The target is the pilus assembly protein PilZ from Betaproteobacteria.

Target sequence: MNASALRYNMLQFSAPNVNALYAHYINKFQNGGIFVPTSRALELGAEVIVALTLPERPERFAIGGRVAWVTPAHAQHGRRQGIGVAFEADDKSKAVRAIIETTLGDMLTSGRGTQTF

Starting nanobody, numbered sequentially along the chain: QVQLQESGGGTVQPGGSLKLSCSAAPELDFSDYILGWFRQAPGQEREFVAGIGRRGRTAYYADSVKGRFTISRDNAMNAVYLQMNSVKAEDTAVYYCAAEGLPLFGTVDDPEEYWGQGTQVTVSS

Computed backbone of the complex, before any changes:
């Protein structure tokens, strides 16, 4: 028996490459965030877990957060329906964020368009 | 050794109310964990009852208990609760508290999880 049912609001995102990771990372959130394409109807403020896979790494990281952004169906050019998850400020979330930002490197200052900001 | 401890079980009449509590030893800080309640009736598999996110912002329930049961948490007291109202005979079960943590590094397929030993709830006339 396991407690997996406790993860009711679990979303998955796999970044196949650094460009995809960049397009979904939300640097403008205070503690960072990740945009997850989905048609699930989650409310702003809902608690979620993201199962995150990064380029060139086999691990599925778990990072907790809350819904802080919603892109509706039929959004503008190049933006997919989905939700933006703001990461929590705890040490585990900060560690995963640091791995993401190390992976992105100089792209963080590039100014290239993303799925959110 | 049991790391989570349930209390508050007992016998209650149909339509009555009962409040279950669960706490953990000090070294397990509930504020880092998703918490919930499961139950197991004789001859049945353990089933999910209710869950609550780490910050208490999101609570969710099995369909069989929606509107009758309320989960809540108090991170300062290191506790989680299940308020059971309008109980029915089919609510008779051993109720288990569970905690699931996020791994620091590695895979979501190997989460930290902790269980209590259970508390009996019996609904009888």
């Amino acid at each position: 028996m396991n407690a997996s049912a406790l993860r009711y609001n679990m979303l998955q995102f796999s970044a196949p490459n650094v460009n995809a990771l960049y397009a979904h990372y939300i640097n403008k959130f205070q503690n960072g965030g990740i945009f997850v394409p989905t048609s699930r109807a989650l409310e702003l403020g809902a608690e979620v877990i993201v199962a995150l896979t990064l380029p060139e790494r086999p691990e599925r990281f778990a990072i907790g957060g809350r819904v802080a952004w919603v892109t509706p169906a039929h959004a503008q050019h190049g933006r997919r329906q989905g939700i933006g998850v703001a990461f929590e400020a705890d040490d585990k979330s900060k560690a995963v964020r640091a791995i993401i930002e190390t992976t992105l490197g100089d792209m963080l200052t590039s100014g290239r368009g993303t799925q959110t900001f | 050794q049991v790391q989570l401890q349930e209390s508050g079980g007992g016998t209650v009449q149909p339509g009555g109310s009962l409040k279950l509590s669960c706490s953990a030893a000090p070294e397990l800080d509930f504020s880092d964990y998703i918490l919930g309640w499961f139950r197991q009736a004789p001859g049945q598999e353990r089933e999910f009852v209710a869950g609550i996110g780490r910050r208490g912002r999101t609570a969710y329930y099995a369909d069989s208990v929606k509107g009758r049961f309320t989960i809540s948490r108090d991170n300062a007291m290191n506790a989680v609760y299940l308020q059971m109202n309008s109980v029915k005979a089919e609510d008779t079960a051993v109720y288990y508290c569970a905690a699931e943590g996020l791994p620091l590094f590695g895979t979501v397929d190997d989460p930290e999880e902790y269980w209590g030993q259970g508390t009996q709830v019996t609904v009888s006339s």

All structures and binding effects described here are computed rather than measured.

## Variant 1

The nanobody's Leu35 and Gly36 graze target Leu6, while its Thr58 hydrogen-bonds with target Glu47. What do Leu35Asp, Gly36Ala and Thr58Ile do together?

They are expected to reduce affinity sharply, so the starting design remains the parent sequence. No reliable pose emerges. Losing the threonine hydroxyl or placing a charge near a hydrophobic patch could each contribute.

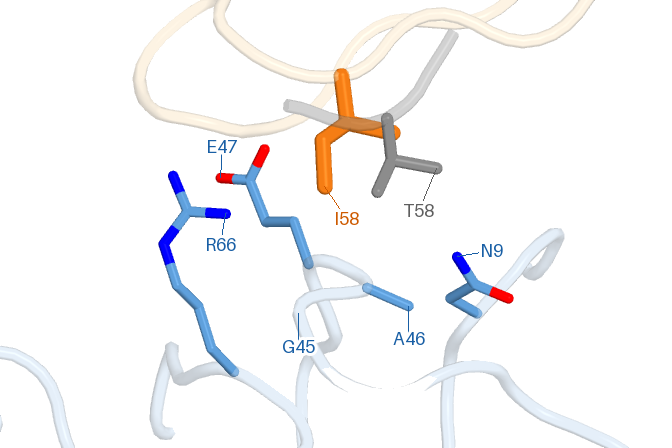
Thr58Ile near target Ala46, Glu47 and Arg66, with the old side chain gray, the new one orange and target residues blue. In every panel, a dashed line is a polar contact in that particular model; the discussion ignores those that don't recur across predictions.

## Variant 2

Tyr60 in CDR2 lies against target Leu6 and Tyr8, and Glu100 in CDR3 forms a salt bridge with target Arg7. How do Tyr60Trp and Glu100Leu fare?

The pair gives a predicted gain and becomes the parent sequence. Trp60 keeps both packing partners, and its hydrogen bond goes to the backbone of target Ala5 instead of Leu6. Leu100 also packs against Leu6, suggesting that covering this hydrophobic residue outweighs the salt bridge.

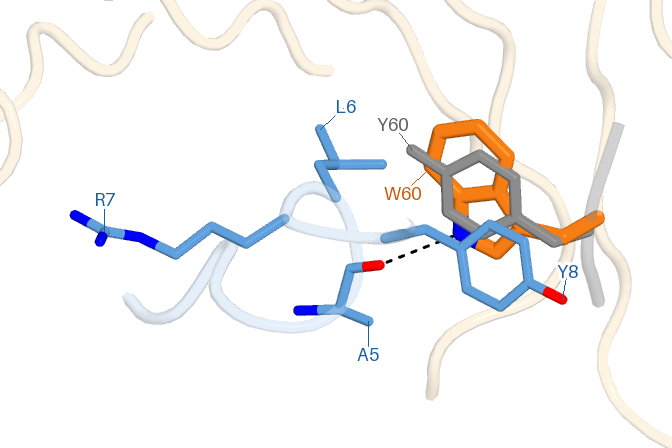
Tyr60Trp beside target Ala5, Leu6, Arg7 and Tyr8.

## Variant 3

In CDR1, Ile34 rests on target Leu6 and Ile49, and Gly36 just reaches Leu6. What follows from Ile34Gln and Gly36Pro?

A large predicted loss follows, with no dependable pose, and the parent sequence stays. Glutamine may suit these hydrophobic partners poorly, and proline may distort the nanobody's strand.

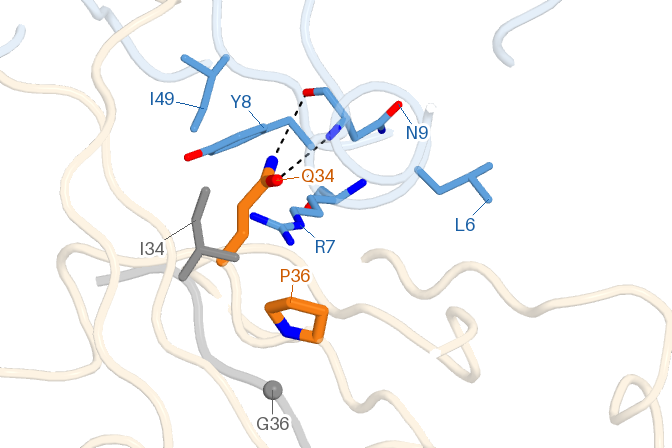
Ile34Gln and Gly36Pro near target Leu6, Asn9 and Ile49.

## Variant 4

CDR2's Gly51 and Gly56 lightly touch target Leu6 and Glu47, respectively. What is the effect of Gly51Ala with Gly56Arg?

Affinity is expected to fall steeply, and both are discarded. The complex cannot be modelled with confidence. Either glycine may provide space or a backbone shape that other residues cannot.

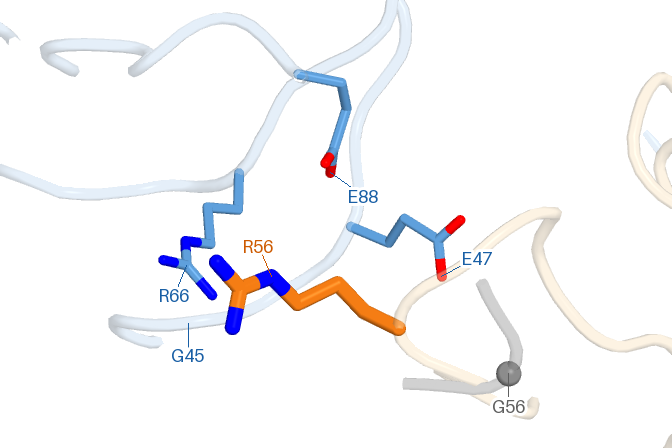
Gly56Arg near target Glu47, Arg66 and Glu88, with the variant laid onto the parent's pose.

## Variant 5

In CDR3, Leu104 contacts target Lys92 and Val96, and Phe105 contacts target Phe61. Val108 hydrogen-bonds to target Arg7 and packs against Ala51, Arg60 and Ala62. What about Leu104Phe, Phe105Val and Val108Pro?

This set is expected to enhance affinity and is carried forward. Phe104 adds packing with target Phe61 and Ile63 and a backbone hydrogen bond with Ala62. Val105 meets target Glu59 and Phe61, while Pro108 only brushes Arg60. The aromatic ring may fill the groove between the target's strand and helix better from position 104, though no mutation is tested alone.

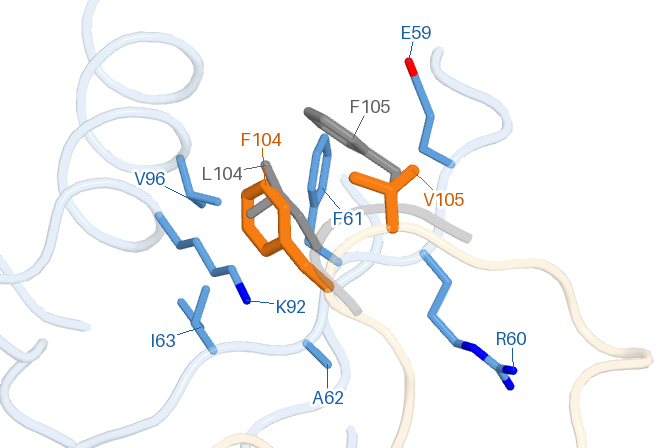
Leu104Phe and Phe105Val among target Glu59, Phe61, Ile63, Lys92 and Val96.

## Variant 6

The nanobody's Tyr33 skims target Ile49, and its Leu100 now touches target Leu6, Arg7 and Met10. Do Tyr33Val and Leu100Val matter?

Predicted affinity is essentially unchanged, and the parent sequence is kept. Val33 makes no lasting contact, while Val100 still reaches Leu6 and Met10, apparently the contacts that count.

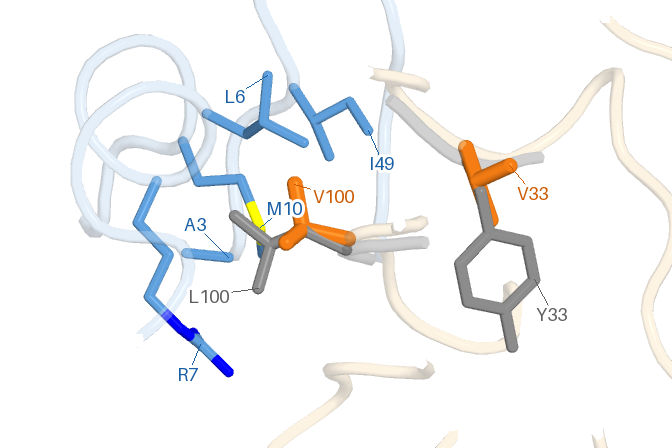
Leu100Val and Tyr33Val near target Leu6, Arg7, Met10 and Ile49.

## Variant 7

Gly51 borders target Leu6, Arg54 packs on target Ile49 and pairs with Glu88, and Leu100 covers target Leu6 and Met10. What results from Gly51Ile, Arg54Asn and Leu100Glu?

The result is a large predicted loss with no credible pose, so none is kept. Glu100 was compatible with a pose in the starting design, which points toward crowding at 51 or the loss of Arg54.

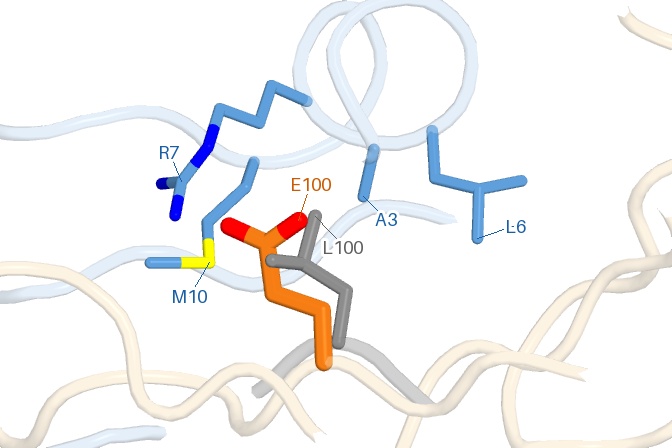
Leu100Glu near target Leu6, Arg7 and Met10, with the variant laid onto the parent's pose.

## Variant 8

In CDR2, Arg57 and Thr58 both hydrogen-bond with target Glu47, and Arg57 sits near the like charge of target Arg66. How do Arg57Asp and Thr58Val compare?

They are expected to reduce affinity and are dropped. Asp57 gains a salt bridge to Arg66 but brings negative charge near Glu47, and Val58 merely packs against target Ala46. The lost hydrogen bonds to Glu47 probably outweigh the new bridge.

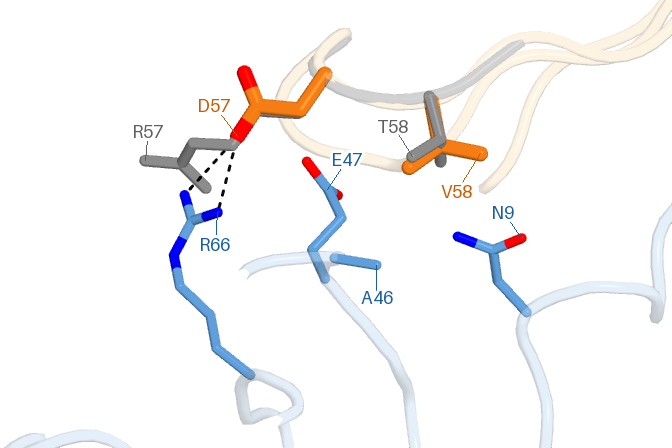
Thr58Val and Arg57Asp by target Ala46, Glu47 and Arg66, with the parent laid onto the new pose.

## Variant 9

The nanobody's Gly53 scarcely meets target Glu47, while Arg57 packs against both Glu47 and target Arg66. What happens with Gly53Phe and Arg57Gly?

A predicted loss leaves the parent sequence in place. Phe53 contacts target Asn9, Glu47, Val48 and Ile49, but the nanobody's Ile34 loses Asn9 and Ile49. Gly57 retains only a backbone hydrogen bond to Glu47. The ring may displace useful packing as it adds its own.

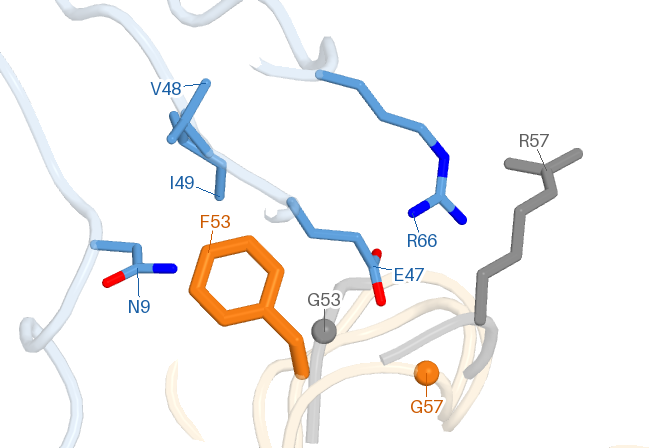
Gly53Phe and Arg57Gly near target Asn9, Glu47, Ile49 and Arg66.

## Variant 10

Ile34 touches target Leu6, Asn9 and Ile49. Arg55 forms salt bridges with target Glu88 and Asp90, and Gly101 grazes target Met10 and Ile49. What do Ile34Val, Arg55Lys and Gly101Trp bring?

They bring a predicted gain, making this the new parent sequence. Val34 keeps only Leu6, Lys55 holds Glu88 and packs on target Glu47, and Trp101 has no steady partner. Nearby, the nanobody's Arg54 gains a hydrogen bond to Glu47 and Arg57 a bridge to Glu88, but other contacts disappear, so the cause is unclear.

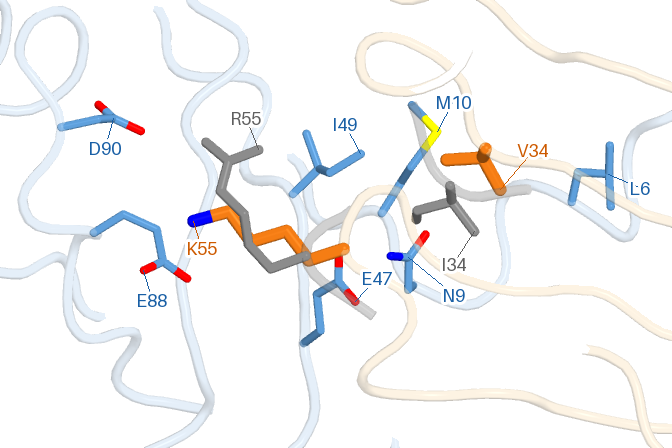
Arg55Lys and Ile34Val with target Leu6, Glu47, Ile49, Glu88 and Asp90.

## Variant 11

In CDR3, Asp110 forms a salt bridge with target Arg7, and Pro111 packs against the same arginine. Where do Asp110Glu and Pro111Val lead?

The mutations are expected to enhance affinity and join the parent sequence. Glu110 trades the bridge for a backbone hydrogen bond to target Arg60, while Val111 stays on Arg7. The loop may settle more comfortably, but the contacts alone do not explain the gain.

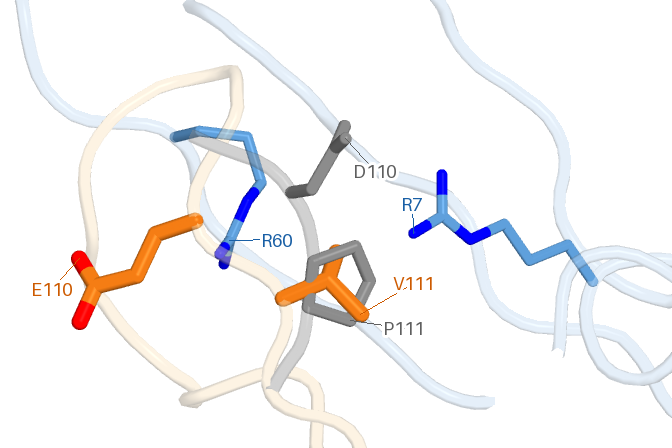
Asp110Glu and Pro111Val near target Arg7 and Arg60, with the parent laid onto the new pose.

## Variant 12

Trp60 bonds to target Ala5 and covers Leu6, Tyr8 and Asn9. Leu100 contacts target Leu6 and Met10, and Pro103 makes a backbone hydrogen bond with target Arg60. How do Trp60Leu, Leu100Ile and Pro103Gln perform?

Predicted affinity drops greatly, no convincing pose remains, and the variant is set aside. Since valine was tolerated at 100, the loss of the tryptophan ring or of proline's rigidity seems likelier to be responsible.

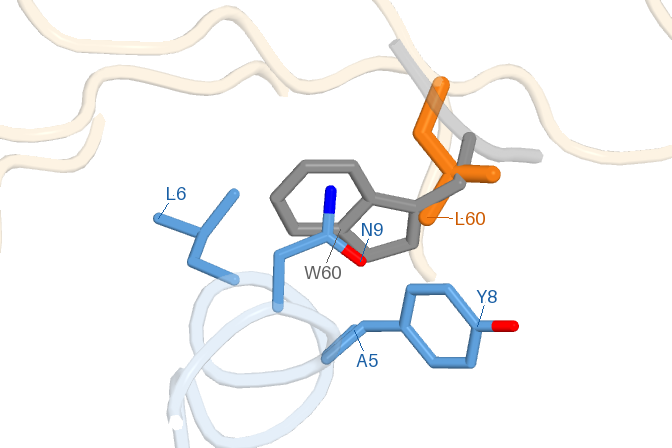
Trp60Leu beside target Ala5, Leu6, Tyr8 and Asn9.

## Variant 13

The nanobody's Gly36 and Gly51 lie at the edge of target Leu6, and Gly56 hydrogen-bonds to target Glu47. What comes of Gly36Ala, Gly51Val and Gly56Pro?

A large loss is predicted, without a trustworthy pose, and the parent sequence stands. Proline lacks the backbone NH that glycine can donate, and the other two side chains may not fit. Every variant replacing one of these glycines has lost its pose, though always with other mutations present.

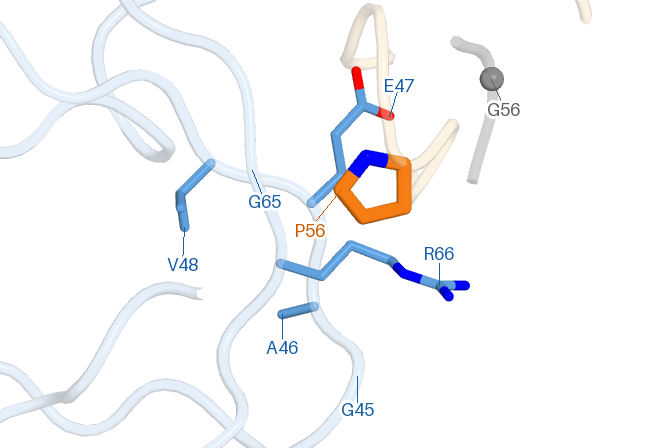
Gly56Pro near target Ala46, Glu47 and Val48, with the variant laid onto the parent's pose.

## Variant 14

In CDR2, Lys55 packs and hydrogen-bonds with target Glu47, while Trp60 spans target Ala5, Leu6, Tyr8 and Asn9. What do Lys55Gly and Trp60Tyr change?

They are expected to reduce affinity greatly and are not kept. Gly55 loses steady contact, and the nanobody's Arg57 loses its bond to Glu47. Tyr60 bonds to Leu6 again and misses Asn9. Both patches probably loosen.

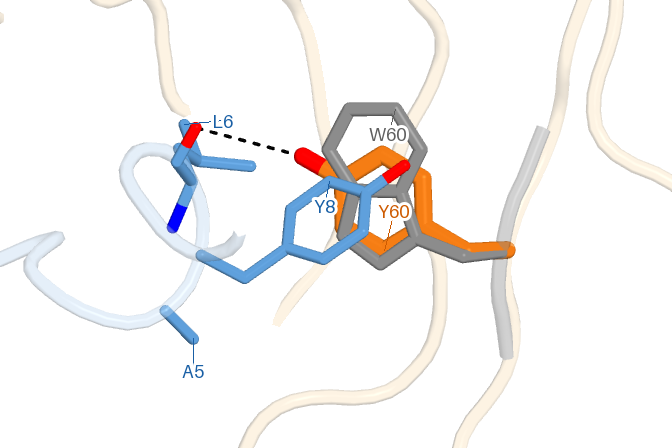
Trp60Tyr by target Ala5, Leu6 and Tyr8, with the parent laid onto the new pose.

## Variant 15

The nanobody's Gly53 brushes target Asn9 and Glu47, and Arg54 bonds to Glu47 and rests on target Ile49. What is the outcome of Gly53Tyr and Arg54Tyr?

The predicted loss is large, so the parent sequence holds. Tyr53 hydrogen-bonds to the backbone of target Asn9 and Met10 and packs widely, but Tyr54 loses the Glu47 bond and Trp60 loses Asn9. Bulk at 53 again appears to disturb neighboring contacts.

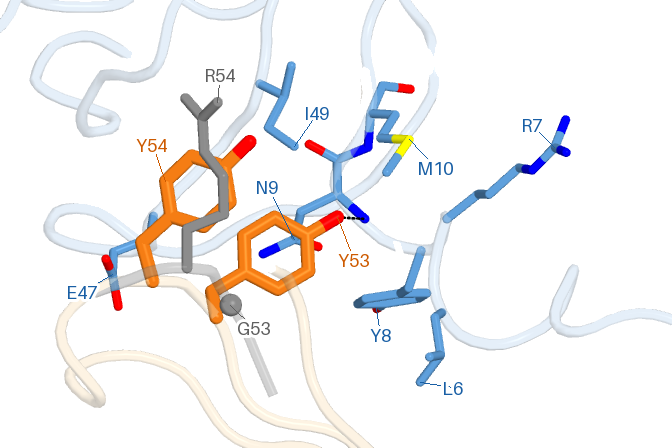
Gly53Tyr and Arg54Tyr near target Asn9, Met10, Glu47 and Ile49.

## Variant 16

Gly53 sits close to target Asn9 and Glu47, and CDR3's Gly106 pairs backbone to backbone with target Arg60. What does Gly53Tyr do alongside Gly106Asp?

Affinity is expected to decline sharply, and neither is adopted. Tyr53 again adds contacts, and Asp106 forms salt bridges with target Arg7 and Arg60. Yet the nanobody's Arg54, Leu100 and Leu102 all lose packing. A ring at 53 is the shared suspect in variants 9, 15 and 16, although it is never isolated.

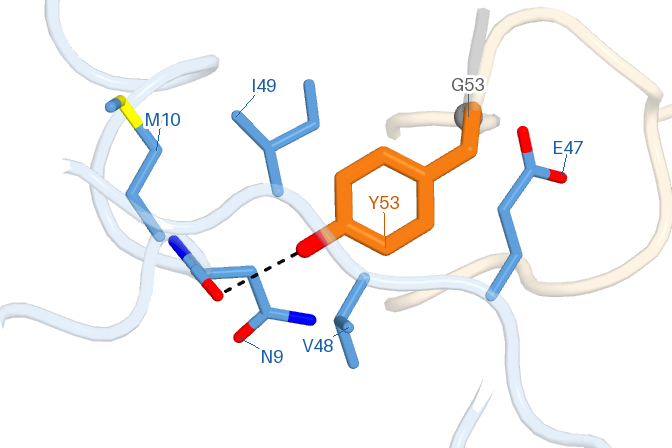
Gly53Tyr among target Asn9, Glu47, Val48 and Ile49.

## What PilZ wants from a binder

The best design is variant 11, which includes the mutations of variants 2, 5 and 10. It has a confidently modelled interface and a large predicted gain over the start.

Final sequence: QVQLQESGGGTVQPGGSLKLSCSAAPELDFSDYVLGWFRQAPGQEREFVAGIGRKGRTAWYADSVKGRFTISRDNAMNAVYLQMNSVKAEDTAVYYCAALWLPFVGTPDEVEEYWGQGTQVTVSS

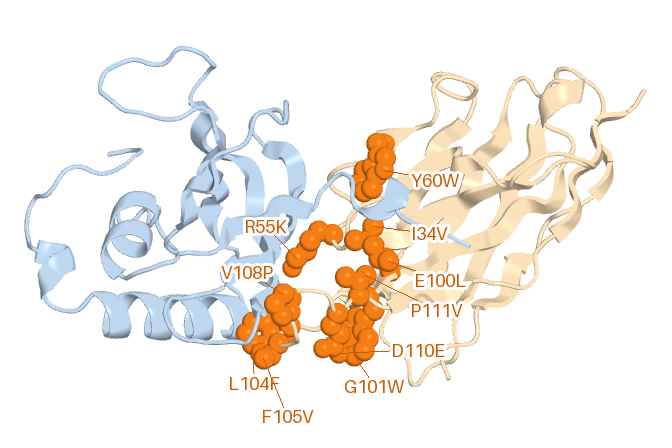
The final complex, with the target pale blue, the nanobody pale orange and side chains that differ from the start as orange spheres.

The predictions favor hydrophobic cover for the target's N-terminal region around Leu6: tryptophan at nanobody position 60, leucine or valine at 100, and a small aliphatic residue at 34, supported by framework Phe38, Phe48 and Trp115. Around target Glu47 and Glu88, they favor basic residues at CDR2 positions 54, 55 and 57, with Thr58 and an intact set of backbone hydrogen bonds. In CDR3, they favor phenylalanine at 104 against target Phe61, Lys92 and Val96, valine at 105, and backbone bonds to target Arg60 and Ala62.

They disfavor replacing the nanobody's glycines at 36, 51 and 56, adding a ring at 53, or placing an acid at 57, although each was tested only in combination. Extra contacts and salt bridges do not ensure a predicted gain when existing packing or hydrogen bonds give way.